Side-chain requirements of a minibinder for a Flavobacterium CRP-like protein

A lone tryptophan, set in a helix among phenylalanine and leucine side chains, is the landmark of the site studied here. It belongs to a CRP-like cAMP-binding protein from Flavobacterium, and the partner is a 67-residue minibinder built from two helices. All structures come from modelling, and all effects on binding are predicted from those structures, with nothing measured.

The target sequence is MQKLITYLNSLVRFTPESWELIKPVIIRRTFEKGELLSQPEATNDALYFVEQGYLRTFAIEESVEVNKGLYFEGELVAAIQGIAIEACESVTVLVLDKSTFFGDFELIPQLTVLWKNCLSFITSKIEAHNDFFTLYTPSERYEYIIKNKPELLERVQPHILASYLGVPNETLNRIKRRRLQLSM

The starting binder sequence is DRRDRRDRRDRRAERRRLALIDLLAALQREYFRFRGAAYGGNRPRRRAHVRLLRKLVDEFMEALDEI

Predicted structure:
């Protein structure tokens, strides 16, 4: 809960009155590694805020799982039809109801500012992500992770990290070996 | 008259709510397509998805401005 409060307050300052309307509709849930938070056939309108652990999203395309995204602590993911959400380790999420967060603008006027600031942040992330794949080689993308997100190297399973970096697993292994030789 | 005004506000608010939910779903779905194009190394397709994502964000902003 505190991580979500910190995140939302970074986007807009909620009044104490607004918090009393929001807090009761937020439900903490825990999932074990491999459990689905959302099934592809499910119709639900949940938003998930990752409090601890990480998730992946994937679709089934021609009977094969295709990874669509990774979500770490402090990130939001919406449930949508056709997309599964799976816990990649033990995960704690806060479940947020879309109808509350889109429905009560007259009671919680800060929601408009919240969403505008969220959209600005999302836009920046999309452009940075696009630049990440456009401007950098796989080796440079791996170096970025080492420098800016080193905890992912130990935490994320190798095949998932390779997917996150946009390379086959064997390519990632080659990059790791080359870097280890240089650091020696 | 007061009742009629309240009913119009309620219907307008409900339409806005549904539109925002639809825009969020469209945004999320298009983001997933962007990620898929990134893995394939399809730069023109990836750029097209970024342009559509920008348009969806703008539509979302406009819908919020009407509140």
């Amino acid at each position: 809960m505190q991580k979500l409060i910190t995140y939302l307050n970074s986007l807009v300052r909620f009044t104490p009155e607004s918090w009393e309307l929001i807090k009761p509709v937020i439900i903490r849930r825990t999932f074990e590694k491999g459990e689905l938070l959302s099934q592809p056939e499910a119709t639900n309108d949940a938003l998930y805020f990752v409090e601890q652990g990480y998730l992946r999203t994937f679709a089934i395309e021609e009977s094969v799982e295709v990874n669509k995204g990774l979500y770490f602590e402090g990130e939001l993911v919406a449930a949508i039809q056709g997309i599964a959400i799976e816990a990649c380790e033990s995960v704690t999420v806060l479940v947020l109801d879309k109808s509350t967060f889109f429905g009560d603008f007259e009671l919680i006027p800060q929601l408009t500012v919240l969403w505008k600031n969220c959209l600005s942040f999302i836009t920046s992330k999309i452009e940075a992500h696009n630049d990440f794949f456009t401007l950098y080689t796989p080796s440079e993308r791996y170096e970025y992770i080492i420098k800016n997100k080193p905890e992912l190297l130990e935490r994320v399973q190798p095949h998932i990290l390779a997917s996150y970096l946009g390379v086959p697993n064997e390519t990632l292994n080659r990059i790791k070996r080359r870097r280890l030789q240089l650091s020696m | 008259d007061r009742r009629d005004r309240r009913d119009r506000r309620d219907r307008r608010a409900e339409r806005r709510r549904l539109a925002l939910i639809d825009l969020l779903a469209a945004l999320q779905r298009e983001y997933f397509r962007f990620r898929g194009a990134a893995y394939g190394g399809n730069r023109p397709r990836r750029r097209a998805h970024v342009r559509l994502l920008r348009k969806l964000v703008d539509e979302f902003m406009e819908a919020l401005d009407e509140i």

In the starting model, binder residues L20, L24, F60 and L64 gather around the tryptophan, W115, and its neighbours on the target, F102 and F105. Further along, the binder's first helix crosses target I80, while both helices reach the stretch from I126 to T134. Each candidate is made from, and compared with, the current lead, initially this starting design. Mutations always refer to the binder.

The first candidate, R17Y, is in summary a large predicted setback. In the first helix, R17 lies against target F102 and G103, whereas the tyrosine variant cannot be placed reliably on the target. A rigid ring may fit this surface less well than the flexible stem of arginine, but that remains conjecture.

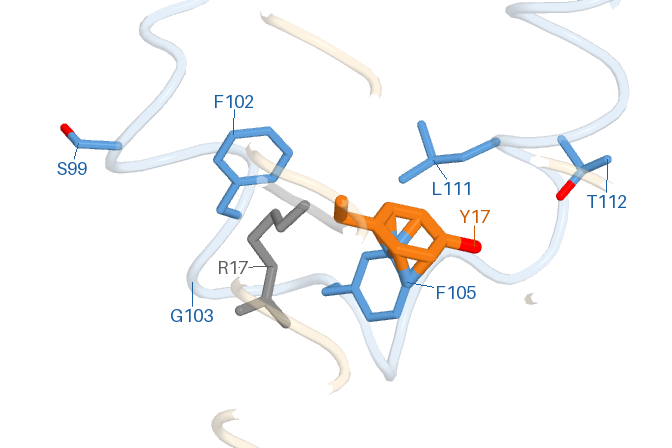
R17Y near target F102 and G103, with the old side chain in gray, the new one in orange and target residues in blue. Here and below, any dashes link polar atoms that lie close in one sampled model; only those that persist from model to model count as bonds in the text.

For D65E, the computed binding call is a large loss. Near the end of the second helix, D65 forms a salt bridge with target K116. Glutamate keeps the charge and adds only a methylene group, yet the model finds no trustworthy arrangement of the complex. The contacts do not explain so strong a response, and D65 stays.

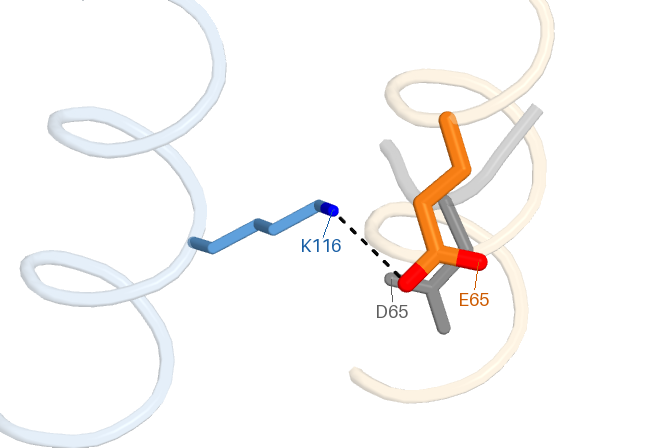
D65E beside target K116.

One would expect R29Y+L53F to bind far more weakly than the current lead. Binder R29 rests on target I80 and hydrogen-bonds to the backbone of Q81, while L53, in the second helix, meets target I126. With both replaced by aromatic residues, the binder's position becomes uncertain. Crowding is plausible, though it cannot be assigned to either mutation.

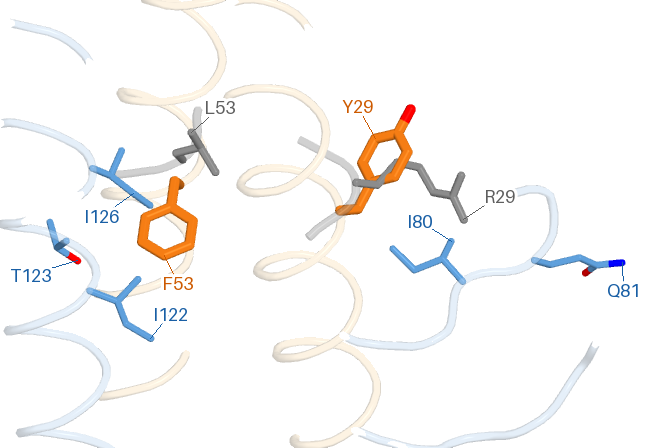
R29Y+L53F with target I80, Q81 and I126.

R54A+D65E would seem to leave predicted affinity much lower. Alanine removes the charge with which binder R54 pairs with target E127, and again no dependable complex emerges. Since D65E has this effect by itself, the candidate says little about the value of R54.

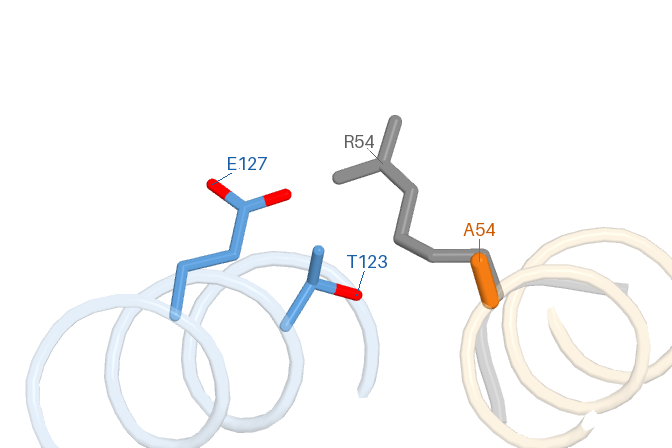
R54A near target T123 and E127, with the variant laid onto the earlier design's pose.

Y39D+R46K amounts to a large setback in the predictions. Binder Y39 lies against target S163 and G166, and R46 hydrogen-bonds to target N130 and T134. Aspartate replaces a ring with a negative charge, and lysine lacks the broad guanidinium group that lets arginine bridge several acceptors. Either could matter, but the variant has no reliable binding mode to examine, and the starting design remains the lead.

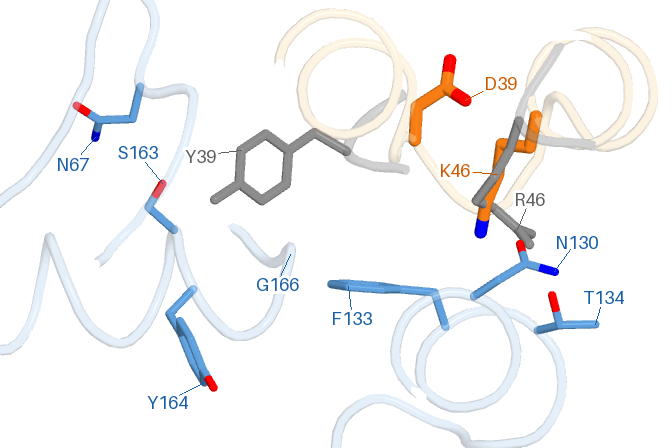
Y39D+R46K near target N130, T134, S163 and G166, with the variant laid onto the earlier design's pose.

The modelled call for R47Q is a large gain. In the second helix, R47 only grazes target T134, whereas glutamine forms a hydrogen bond with target N130. A shorter, neutral amide can both donate and accept hydrogen bonds, which probably suits an asparagine partner. Elsewhere, binder L24 gains contact with target A78 and binder V50 loses contact with target I126. This candidate becomes the current lead.

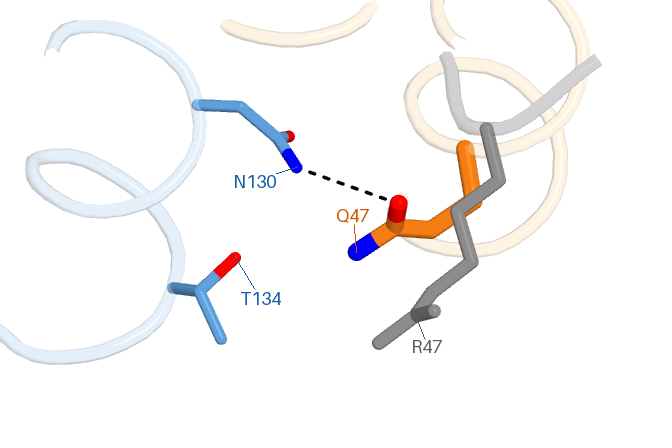
R47Q with target N130 and T134.

F34I+Q47M would be expected to bind more weakly than this lead. The ring of binder F34 covers target H129 and N130, but isoleucine merely brushes I126. Methionine gives up the hydrogen bond from position 47 to N130, and binder R35 and Y39 also lose contacts, with target H129 and S163 respectively. Both mutations withdraw from the same patch, so their shares of the loss cannot be separated.

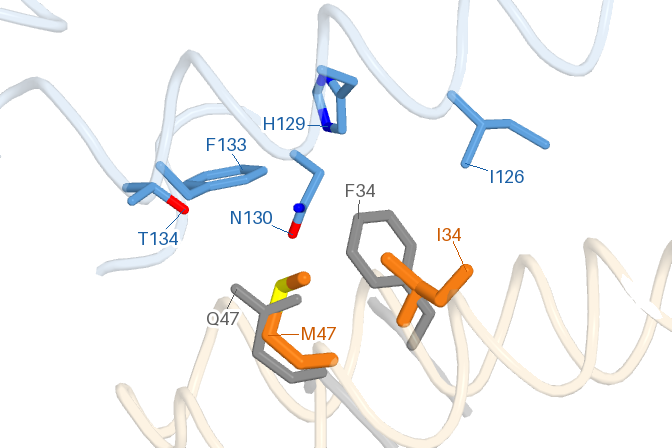
F34I+Q47M with target I126, H129 and N130.

It appears that A38W+F60L leaves computed affinity far lower. Tryptophan extends the contact of binder position 38 from target F133 to H129 and Y164 as well. At position 60, however, phenylalanine touches target F102, W115 and L119, and leucine retains only L119. Other contacts shift too, with binder Q28 trading its hydrogen bond to the backbone of target A78 for one to K98. The new contacts may fail to repay the lost aromatic packing, or the tryptophan may itself disturb the fit. Neither mutation is kept.

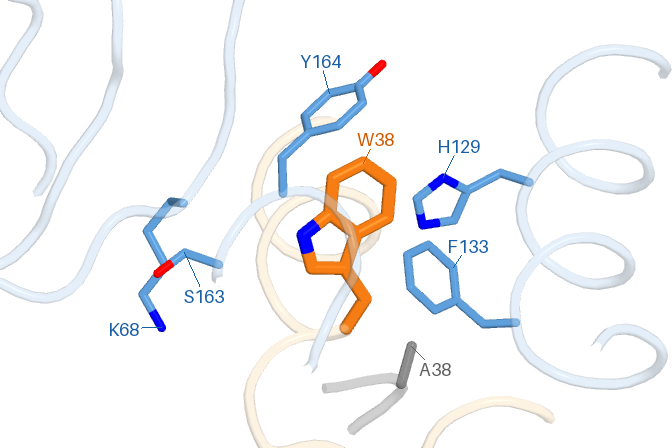
A38W with target H129, F133 and Y164.

F34Y+R35L can be summarized as a predicted improvement. Tyrosine preserves the ring's contact with target H129 and N130, and adds hydrogen bonds to H129 and the N130 backbone. Leucine gives up the contact of binder R35 with H129 and its hydrogen bonds to the backbone of target S163 and Y164, settling against target K68 instead. The added hydroxyl is an attractive explanation, but no candidate isolates it. Both mutations join R47Q in the current lead.

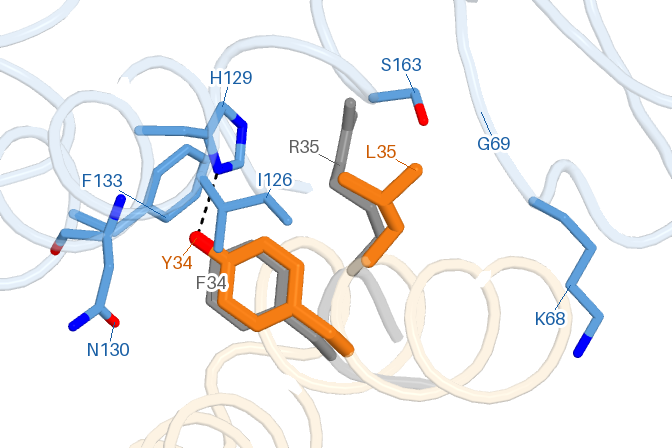
F34Y+R35L with target K68, H129 and N130.

For F60Y, the predicted call is a loss. In this lead, binder F60 contacts target F102 and L119, and tyrosine keeps only L119. The likely reason is that a hydroxyl is poorly accommodated in so nonpolar a patch, in contrast to the polar surroundings of binder position 34. Phenylalanine is retained.

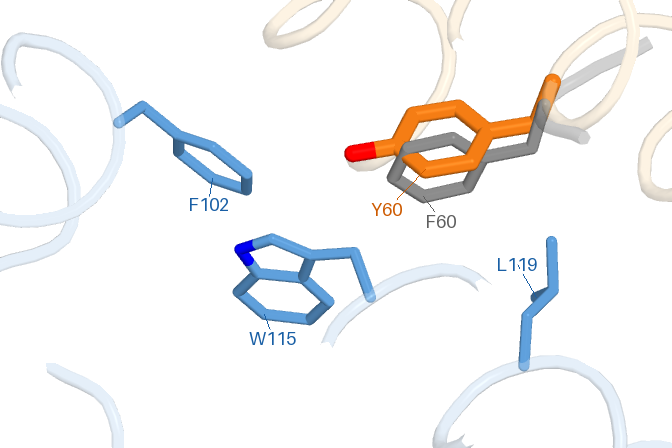
F60Y with target F102, W115 and L119.

One would expect V57L to bind about as tightly as the current lead. In the second helix, V57 makes only marginal contact with target L119 and T123. The longer leucine rests against T123, and binder F60 regains contact with target W115. There seems to be room for the extra carbon but little reward for it, and the lead is unchanged.

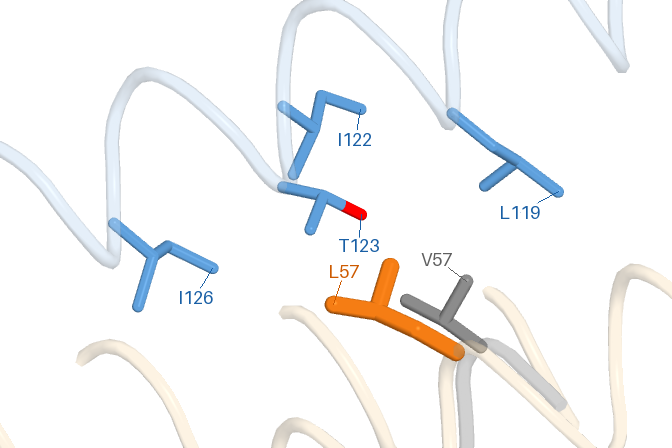
V57L with target L119 and T123.

With R17L+F60M, modelled affinity appears much lower. Leucine at 17 keeps the contact with target F102 and adds G103, but methionine at 60 loses F102 and holds only L119. Binder Q28 and R29 also lose their hydrogen bonds to the backbone of target A78 and Q81. The change at 60 resembles those seen with leucine and tyrosine, although R17L may contribute to the decline.

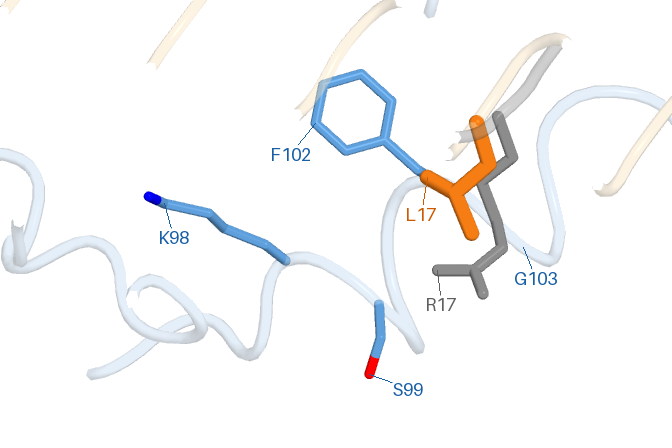
R17L near target F102 and G103.

The summary for R29S+F60L is a large predicted setback. Serine barely reaches target N44, I80 and Q81, where arginine covers I80 and hydrogen-bonds to the Q81 backbone. Leucine at 60 has no consistent partner, and the binder as a whole sits differently. Shrinking side chains at two separate anchoring points may leave too little to hold the original arrangement.

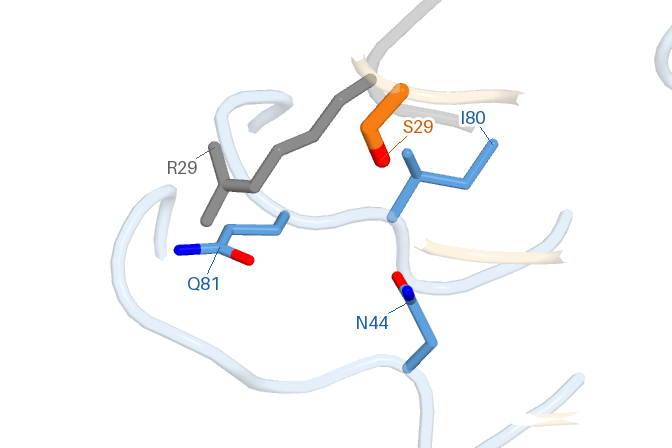
R29S near target N44, I80 and Q81.

The computed call for R54K is essentially no change. Lysine maintains the salt bridge to target E127 and also lies against that residue. Either positive side chain therefore seems adequate here, and the lead keeps its arginine.

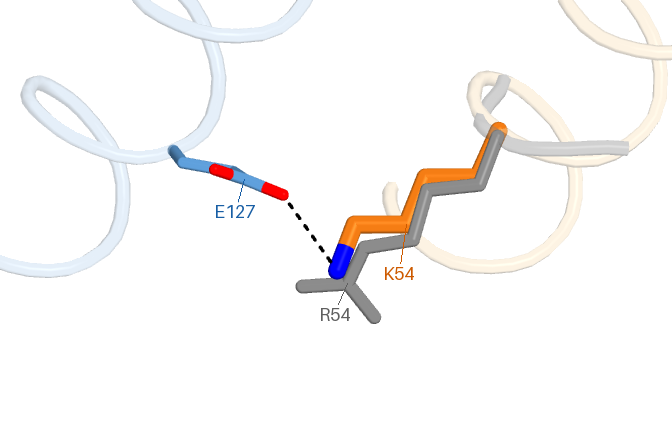
R54K with target E127.

Q28E is expected to bind about as well as the current lead. Binder Q28 touches target A78 and I80 and hydrogen-bonds to the A78 backbone. Glutamate keeps I80 but exchanges the A78 interactions for a salt bridge with target K98. Meanwhile binder F60 gains target W115, and binder R29 loses its bond to the target's Q81 backbone. These changes apparently balance, and the mutation is not carried forward.

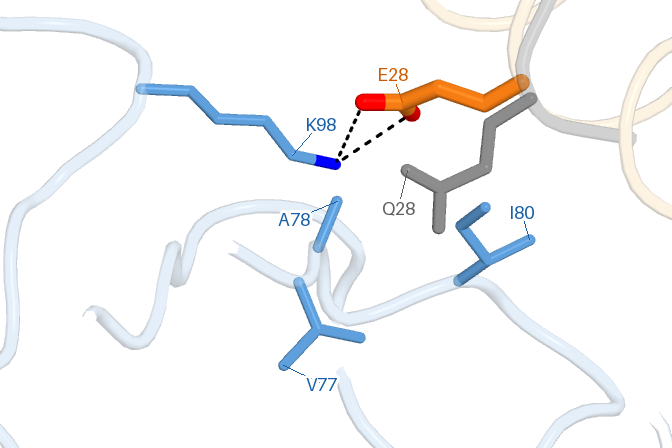
Q28E with target A78, I80 and K98.

R17L+Q28K would seem to leave predicted affinity far lower. Lysine at 28 keeps target I80 and forms a salt bridge with D45, at the expense of A78. Leucine at 17 now scarcely meets target F102, and binder L20 loses both F102 and F105. Binder R29 again loses its backbone hydrogen bond, although Y34 and F60 gain target I126 and W115. Loosening around F102 may outweigh these gains, but neither mutation is tested alone.

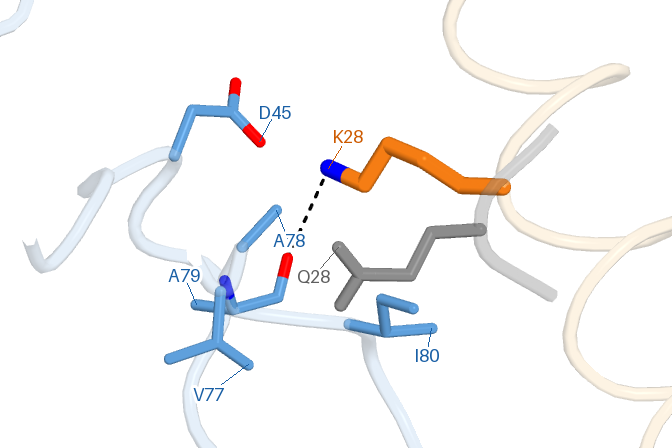
Q28K with target D45, A78 and I80.

Y39S+D58A is, in summary, a predicted improvement. Binder Y39 lies against target F133, S163, Y164 and G166, whereas serine keeps only faint contact with F133, S163 and G166. Position 58 has no steady target partner as either aspartate or alanine. The contacts thus do not account for the gain. Alanine may favor the second helix, or the tyrosine may have been awkwardly placed, but the two effects are not separated. Both mutations are carried forward.

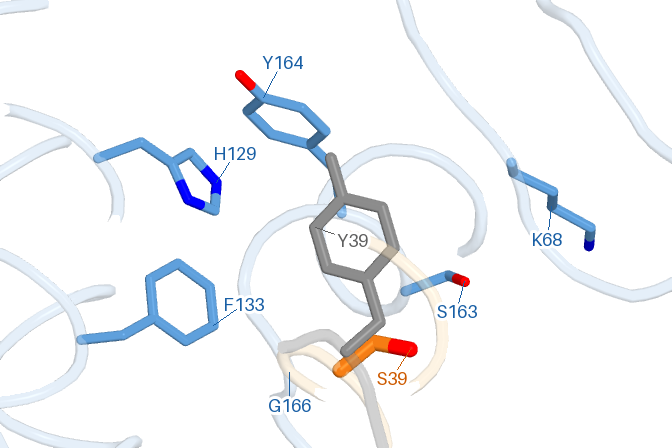
Y39S near target F133, S163 and G166.

This last candidate, F34Y+R35L+Y39S+R47Q+D58A relative to the start, is the best design overall. Its interface is modelled with confidence, and it is predicted to bind far better than the starting design.

The final binder sequence is DRRDRRDRRDRRAERRRLALIDLLAALQREYFRYLGAASGGNRPRRQAHVRLLRKLVAEFMEALDEI

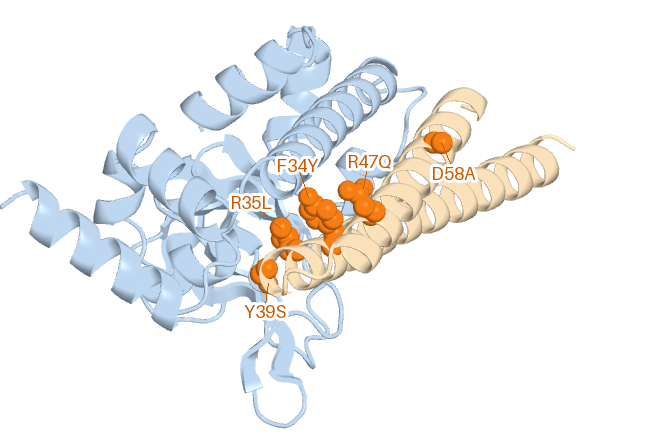
The final complex, with the target in pale blue, the binder in pale orange and side chains that differ from the start as orange spheres.

Taken together, the predictions favor a binder that covers the target's nonpolar patch at F102, F105, W115 and L119 with phenylalanine at position 60, supported by L20, I21, L24, M61, L64 and I67. Around target H129, N130 and T134, they favor hydrogen-bonding side chains: glutamine at 47, which has the clearest individual support, tyrosine at 34, introduced with leucine at 35, and the original arginine at 46. Between these regions, binder R29, F32 and L53 meet target I80, I83 and I126. The favored charge pairs are aspartate at 65 opposite target K116 and either arginine or lysine at 54 opposite target E127.

Binder position 28 tolerates glutamine or glutamate, and position 57 valine or leucine, while serine at 39 and alanine at 58 are favored as a pair. The predictions argue against tyrosine at 17 or 60 and glutamate at 65. Every candidate that replaces R17, R29 or F60 is predicted to bind more weakly, although most carry a second mutation. Added bulk or a new salt bridge brings no computed advantage in these candidates, and the favored design keeps its nonpolar core while matching the target's polar residues with hydrogen bonds.